The target is a DUF4468 domain-containing protein from Chitinophaga.

Target sequence: MGCGNPSASNGLKQETANRDTLLSDTFKKKEVIANNISSEVDTAYSNTILSYKDSIDNQRKTLRKVNKSLEGSSEGGEAILYLSGKDTLQMNITFYGETGKSVYVLYLRNGHPVFYIGTTTFYSEPINISKDVKTDSTTVDKIILRNNAIVSWLQNGGKVKDKYEEKDQEIRDLYSEIQTLIK

Starting nanobody, numbered sequentially along the chain: QVQLVESGGGVVQPGRSLRLSCAASGSSLYIFLMGWYRQAPGKQRELVASILTINDNTNYADSVKGRFTISRDNSKNTMYLQMNSLKPEDTAVYYCYARVGSKPYRLFIDAEEYWGQGTQVTVSS

This is the structural model for those sequences.
């Protein structure tokens, strides 16, 4: 009796892959359906956050604006807060340096970051008296967060797939430091 | 504190190659720039090559372009300088250099500079 062939099911799947175009479409459809279930939740949330960001951007000229110096150092930094009533809706944070500049924009909902834009610019030469700055490179991170965890991360338009826990901790640390400094 | 440890220097004949290494160690390491400087007797210290850690963008002195290559190990705070087609004028003490921030988002506002002790490279017959 041929009872000892437990591996035959693997061969059947290989045989069904012989129709490249049709099987490719079938596999993409199954993967799309599974991705759509998880992706529909993430996409709906992401669309909500992007609409929220656009709403804040569209009303920013009418929001109350507060400028804060981010001291502990002489090189300096600044935060620009945009408020509605007692709620801060957006923080624009800039750190200046001799060899580069970093800018962080945090969109806040109920006191939590939900959208983050980080821009890091490196200069090809240190900034000096002339202020004739040449940019060597720029990296832009756009991040959507849910419950302080990264849902989506684009770096210069490319999807980032790992190191989410390190990055969301970095964002939490930044937010906490700014809240402490502006009190 | 950051420590930079160089290795790979030595005496070689013209036209030959050397590979320098620089390992960085210490606490709170957010190194965003690493590089090599060199100083020949009676001359000022000059940049040889540098590399940005965020994107691996490199910069080279004109005198070494096409002959020297800087690189780094993505998993370690270690960088390398591959020096090919060495000439007598490459003779110098080579110093590892790093700029280090205290936090990933404060790279520029409180960065510190660190230097290695140097390694001798001598190119002679």
């Amino acid at each position: 009796m041929g009872c000892g062939n437990p591996s035959a099911s693997n061969g059947l799947k290989q045989e069904t892959a012989n129709r490249d175009t049709l099987l490719s479409d079938t596999f993409k459809k199954k993967e799309v359906i599974a991705n759509n279930i998880s992706s529909e939740v993430d996409t709906a949330y992401s669309n909500t956050i992007l609409s929220y960001k656009d709403s804040i951007d569209n009303q920013r000229k009418t929001l109350r604006k507060v400028n804060k110096s981010l001291e502990g150092s002489s090189e300096g930094g600044e935060a620009i807060l945009y408020l509605s009533g007692k709620d801060t809706l957006q923080m624009n944070i800039t750190f200046y340096g001799e060899t580069g500049k970093s800018v962080y924009v945090l969109y806040l909902r109920n006191g939590h970051p939900v959208f983050y834009i980080g821009t890091t610019t490196f200069y090809s030469e240190p900034i000096n008296i002339s202020k004739d700055v040449k940019t060597d490179s720029t990296t832009v991170d756009k991040i959507i967060l849910r419950n302080n965890a990264i849902v989506s991360w684009l770096q210069n338009g490319g999807k980032v797939k790992d190191k989410y826990e390190e990055k969301d901790q970095e964002i939490r640390d930044l937010y906490s430091e700014i809240q402490t400094l502006i009190k | 504190q950051v420590q930079l440890v160089e290795s790979g220097g030595g005496v070689v004949q013209p036209g030959r190659s050397l590979r320098l290494s620089c390992a960085a160690s210490g606490s709170s390491l957010y190194i965003f720039l690493m590089g090599w400087y060199r100083q020949a007797p009676g001359k000022q210290r000059e940049l040889v090559a540098s590399i940005l850690t965020i994107n691996d963008n490199t910069n080279y002195a004109d005198s070494v372009k096409g002959r020297f290559t800087i690189s780094r190990d993505n998993s370690k705070n270690t960088m390398y300088l591959q020096m090919n087609s060495l000439k007598p004028e490459d003779t110098a003490v080579y110093y590892c250099y790093a700029r280090v921030g205290s936090k990933p988002y404060r790279l520029f506002i409180d960065a510190e500079e660190y230097w290695g002790q140097g390694t001798q490279v001598t190119v002679s017959s």

All structures and binding effects described here are computed, and none has been measured.

## Mutant 1: N57→H

Replacing N57 with histidine in the binder's CDR2 is predicted to be neutral. The model cannot place the nanobody reliably on the target with either residue, so there are no contacts to compare. The starting design remains the template, the best design so far and the one from which the next mutant is made.

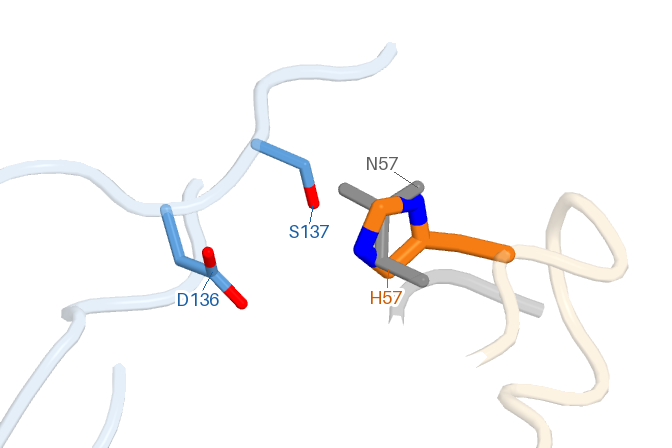
N57→H near target D136 and S137, with the old side chain in gray, the new one in orange and target residues in blue. In every panel, a dashed line is a polar contact in that particular model; only those that persist from model to model count as bonds in the text.

## Mutant 2: E112→Q

E112→Q, in CDR3, leaves the modelled interaction about where it was. It removes a negative charge, but the glutamine finds no lasting partner on the target, and the replacement is not kept.

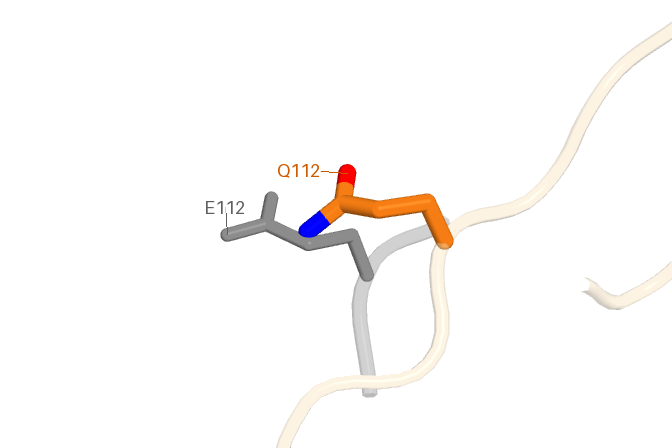
E112→Q, with no target residue near enough to draw.

## Mutant 3: F108→Y

With F108→Y in CDR3, the nanobody is less likely to bind, by the model. The only difference is a hydroxyl on the ring, and since neither version docks in a well-defined way, contacts cannot explain the loss. F108 stays.

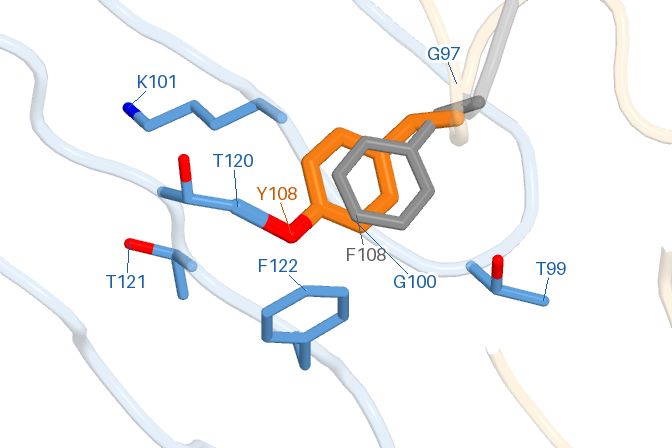
F108→Y with target G97, T99 to K101 and T120 to F122.

## Mutant 4: L52→Y/I109→V

Combining L52→Y in CDR2 with I109→V in CDR3 gives a predicted gain. The nanobody now takes up a defined position, with its Y52 against target F122 and its V109 against target S73 and F95. Both target phenylalanines lie on strands and offer plausible surfaces for an aromatic ring or a small aliphatic group. This mutant cannot tell us how the credit divides, and both replacements go into the new template.

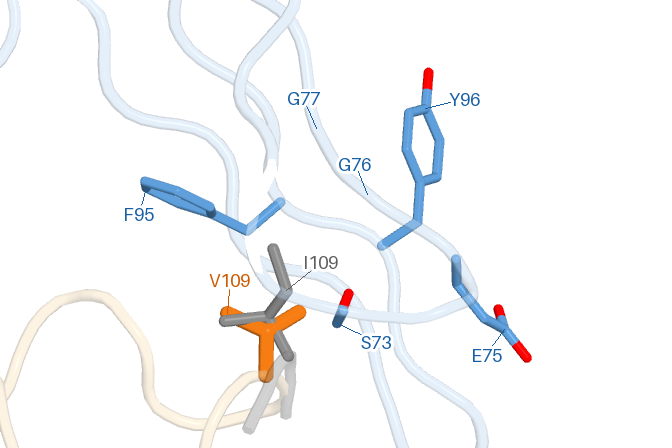
I109→V with target S73, E75 to G77, F95 and Y96.

## Mutant 5: N57→L/L107→F

The pair N57→L/L107→F, in CDR2 and CDR3, is predicted to be tolerated, with no advantage. Binder position 57 trades a hydrogen bond to target S137 for nonpolar contact with target F122. At binder position 107, leucine already meets F122, and phenylalanine reaches target T120 as well. The added packing may offset the lost hydrogen bond, or neither change may matter much. The template is unchanged.

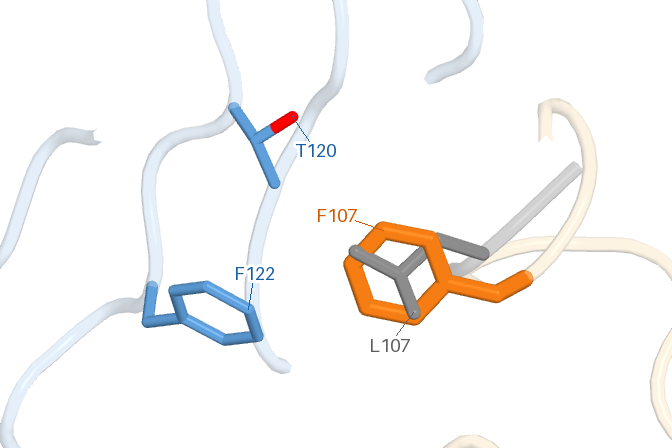
L107→F beside target T120 and F122.

## Mutant 6: Y105→V

Y105→V, in CDR3, is predicted to be severely damaging. The binder's tyrosine lies across target strand residues F95 and Y104 and helix residues D173, L174 and E177. It hydrogen-bonds to E177 and the backbone of D173, while its own backbone bonds to target Y104. With valine, the model no longer settles on a binding position. A short, branched side chain probably cannot span strand and helix, and it has no hydroxyl to offer. Y105 is retained.

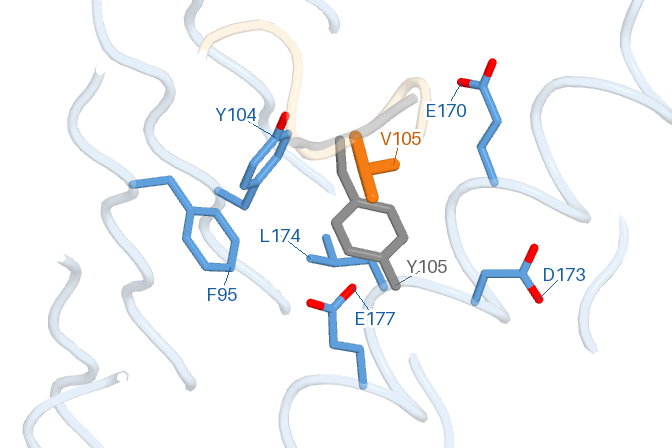
Y105→V among target F95, Y104, E170, D173, L174 and E177.

## Mutant 7: N57→H

When N57→H is made on the template carrying Y52 and V109, the modelled interaction gets stronger. Asparagine hydrogen-bonds to target S137, whereas histidine rests against S137 and bonds to the neighbouring D136. The nanobody shifts, and its Y52 now touches both of these strand residues and forms its own hydrogen bond to D136.

The same replacement was neutral in the starting design, which suggests that histidine helps only once CDR2 is held near this strand. H57 joins the template.

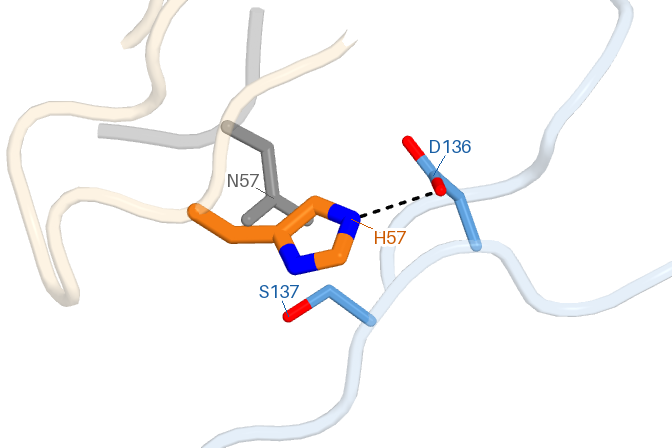
N57→H alongside target D136 and S137.

## Mutant 8: Y52→L

The reversion Y52→L brings a predicted loss. Leucine still reaches target F122, but gives up the tyrosine's packing against target D136 and S137 and its hydrogen bond to D136. Binder N59 loses its bond to D136 too. In this background, then, the tyrosine contributes in its own right, apparently by combining a packing surface with a polar tip. The template keeps Y52.

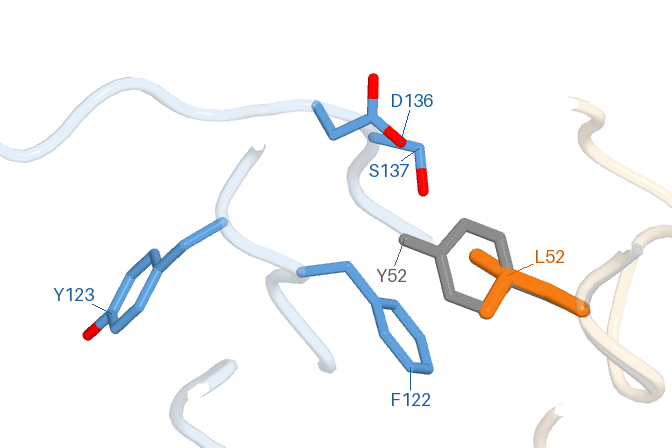
Y52→L with target F122, Y123, D136 and S137.

## Mutant 9: Y52→R

Y52→R is predicted to be strongly deleterious. Arginine keeps contact with target F122 and forms a salt bridge to target D136, yet lacks the ring's packing against D136 and S137. Taken with the leucine result, this suggests that the site favors tyrosine's shape over plain hydrophobicity or complementary charge. The contacts do not explain why arginine fares so poorly, and it is set aside.

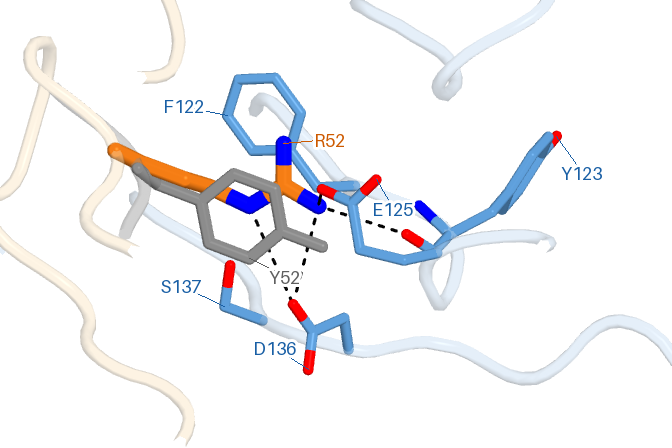
Y52→R with target F122, Y123, E125, D136 and S137.

## Mutant 10: L107→M

L107→M, in CDR3, produces a large predicted gain. In the current template leucine only grazes target T120, while methionine lies against both T120 and F122. Its flexible, unbranched chain may follow the strand surface more closely. Phenylalanine reached the same residues without a net gain, though in another background and alongside N57→L.

The surroundings adjust too. Binder I54 moves from target F122 to T120, and binder K103 gains a salt bridge to target D173. Meanwhile the backbone bond from binder Y105 to target Y104 disappears, as does the contact of binder R106 with target F95. The benefit may therefore reflect this wider rearrangement as well. M107 is carried forward.

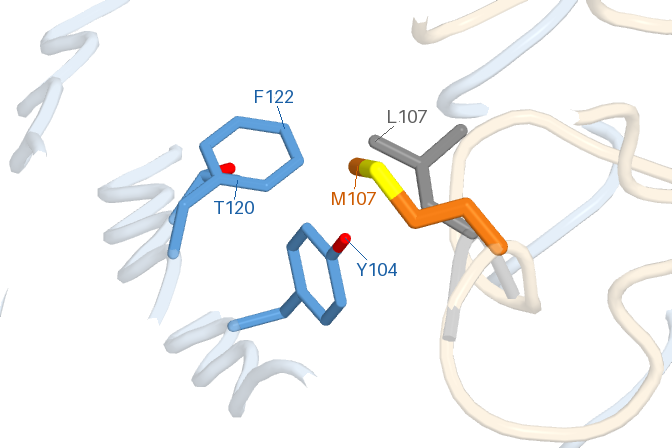
L107→M near target Y104, T120 and F122.

## Mutant 11: L33→E

The modelled interaction gets weaker with L33→E in CDR1. Neither residue touches the target consistently, and binder R106 even regains contact with target F95, so the contacts do not account for the result. One possibility is that a charge here disturbs the nanobody's own packing beneath its loops. L33 stays.

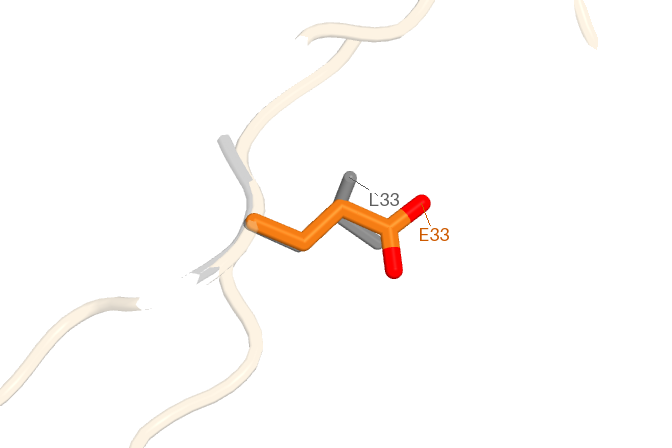
L33→E, with no target residue within drawing range.

## Mutant 12: F108→L

By the model, F108→L makes the nanobody far less likely to bind. The binder's phenylalanine covers target T99 to S102 and T120 to F122, a patch where G100, having no side chain, probably lets a flat ring lie close to the strands. Leucine holds on to just G100, K101 and F122, and binder I54 loses target T120. Hydrophobicity alone seems insufficient here, and the replacement is dropped.

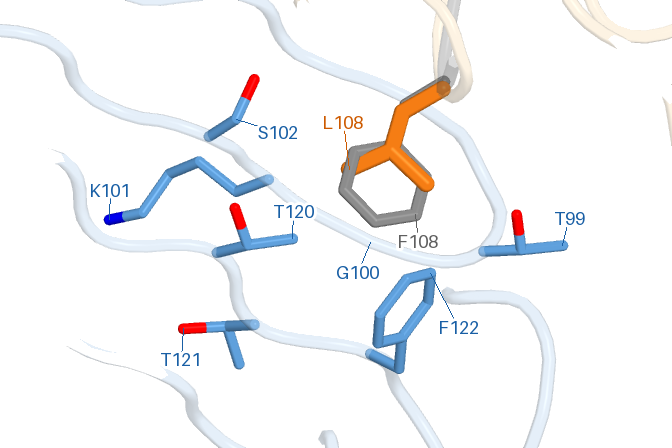
F108→L against target T99 to S102 and T120 to F122.

## Mutant 13: R99→K/F108→L

The CDR3 pair R99→K/F108→L gives a large predicted loss. Binder residue 99 only brushes target T99, whether it is arginine or lysine, while L108 again covers just target G100, K101 and F122. Binder R106 picks up target F95, and binder Y52 stops packing against target D136. Given its effect alone, F108→L is the likely cause. Neither replacement is kept.

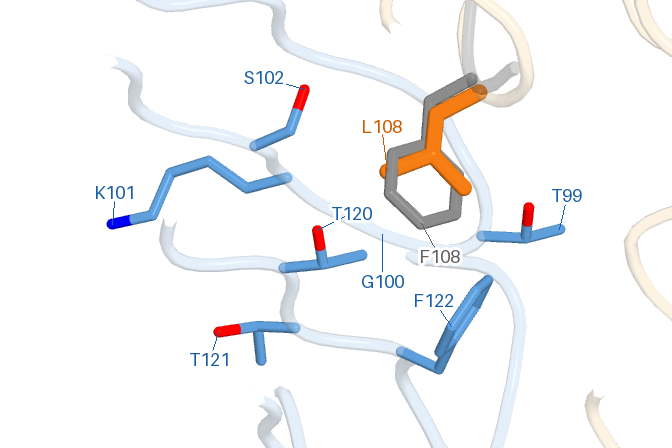
F108→L in the double mutant, with target T99 to S102 and T120 to F122.

## Mutant 14: R99→K

On its own, R99→K is predicted to be neutral. Lysine preserves both the positive charge and the glancing contact with target T99, which supports assigning the previous loss to the leucine at binder position 108. The template retains R99.

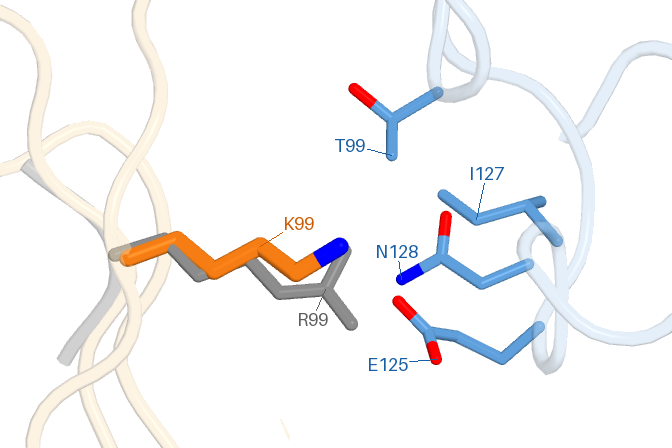
R99→K near target T99, E125, I127 and N128.

## Mutant 15: V100→T

V100→T, in CDR3, makes no appreciable difference to predicted binding. The side chains are similar in size, and neither has a persistent contact with the target, so the new hydroxyl seems to have nothing to engage there. Binder I54 adds a contact with target F122 without evident benefit, and V100 stays.

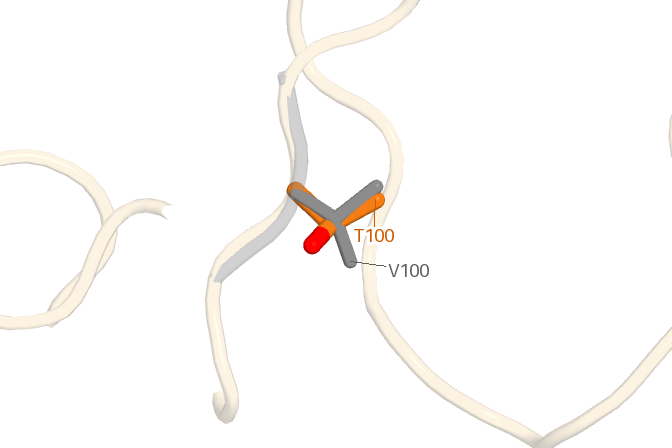
V100→T, with no target residue close enough to show.

## Mutant 16: F108→Y

On the present template, F108→Y makes the modelled interaction much weaker. Tyrosine keeps target T120 and F122 but loses T99 to S102 and T121. The nanobody shifts, and its Y52 parts from target D136 and S137. New contacts from binder I54 to target F122 and from binder R106 to target F95 do not compensate. The patch probably has no room for the hydroxyl, so a small addition in CDR3 is felt as far away as CDR2. F108 is retained.

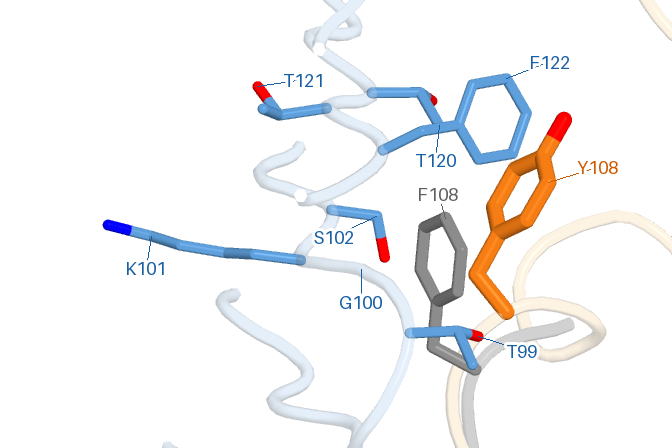
F108→Y with target T99 to S102 and T120 to F122.

## Mutant 17: F108→E

F108→E is predicted to be highly damaging. Glutamate leaves the strand surface that the ring covered and turns to target T99, touching it and hydrogen-bonding to it and to the backbone of E98 and T99. As the nanobody moves, its R99 forms a salt bridge with target E98, its Y105 backbone bonds to target S102, and its I54 meets target F122.

However, binder F32 loses target F122, and binder Y52 loses its hold on target D136. The new polar contacts appear to be a poor exchange for a well-seated ring, and the template stands.

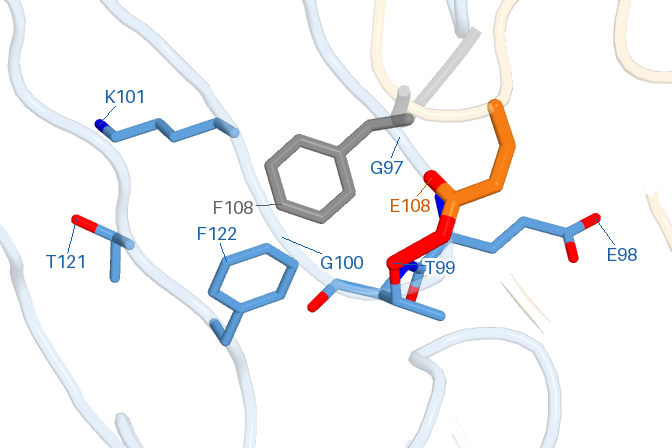
F108→E with target G97 to K101, T121 and F122.

## The best design and what the target favors

The best design is mutant 10, which carries L52→Y/N57→H/L107→M/I109→V. It has a confidently modelled interface and is predicted to be far more likely to bind than the starting nanobody.

Final sequence: QVQLVESGGGVVQPGRSLRLSCAASGSSLYIFLMGWYRQAPGKQRELVASIYTINDHTNYADSVKGRFTISRDNSKNTMYLQMNSLKPEDTAVYYCYARVGSKPYRMFVDAEEYWGQGTQVTVSS

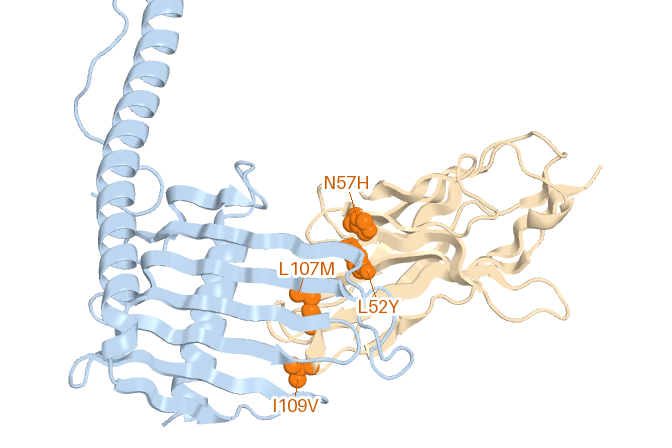
The whole final complex, with the target in pale blue, the binder in pale orange and side chains that differ from the start as orange spheres.

The predictions favor a binder that lays aromatic and other nonpolar CDR3 side chains on the target's strands. Binder position 108 does best with phenylalanine, over target G100 and F122, and position 105 with tyrosine, linking target F95 and Y104 to the helix around D173 and E177. Flexible methionine suits position 107, against target T120 and F122. Valine at 109 fits beside target S73 and F95, although its contribution was never isolated. Binder K103 and R106 add salt bridges to the acidic helix.

In CDR2, the predictions favor rings that can both pack and hydrogen-bond, with tyrosine at 52 and histidine at 57 engaging target D136 and S137, supported by binder N55 and N59.

They argue against shrinking binder Y105 to valine, exchanging Y52 for leucine or arginine, placing glutamate at 33, or replacing F108 with leucine, glutamate or even tyrosine. Conservative changes at binder positions 99, 100 and 112 offer no predicted gain, and new salt bridges or hydrogen bonds do not make up for lost aromatic packing.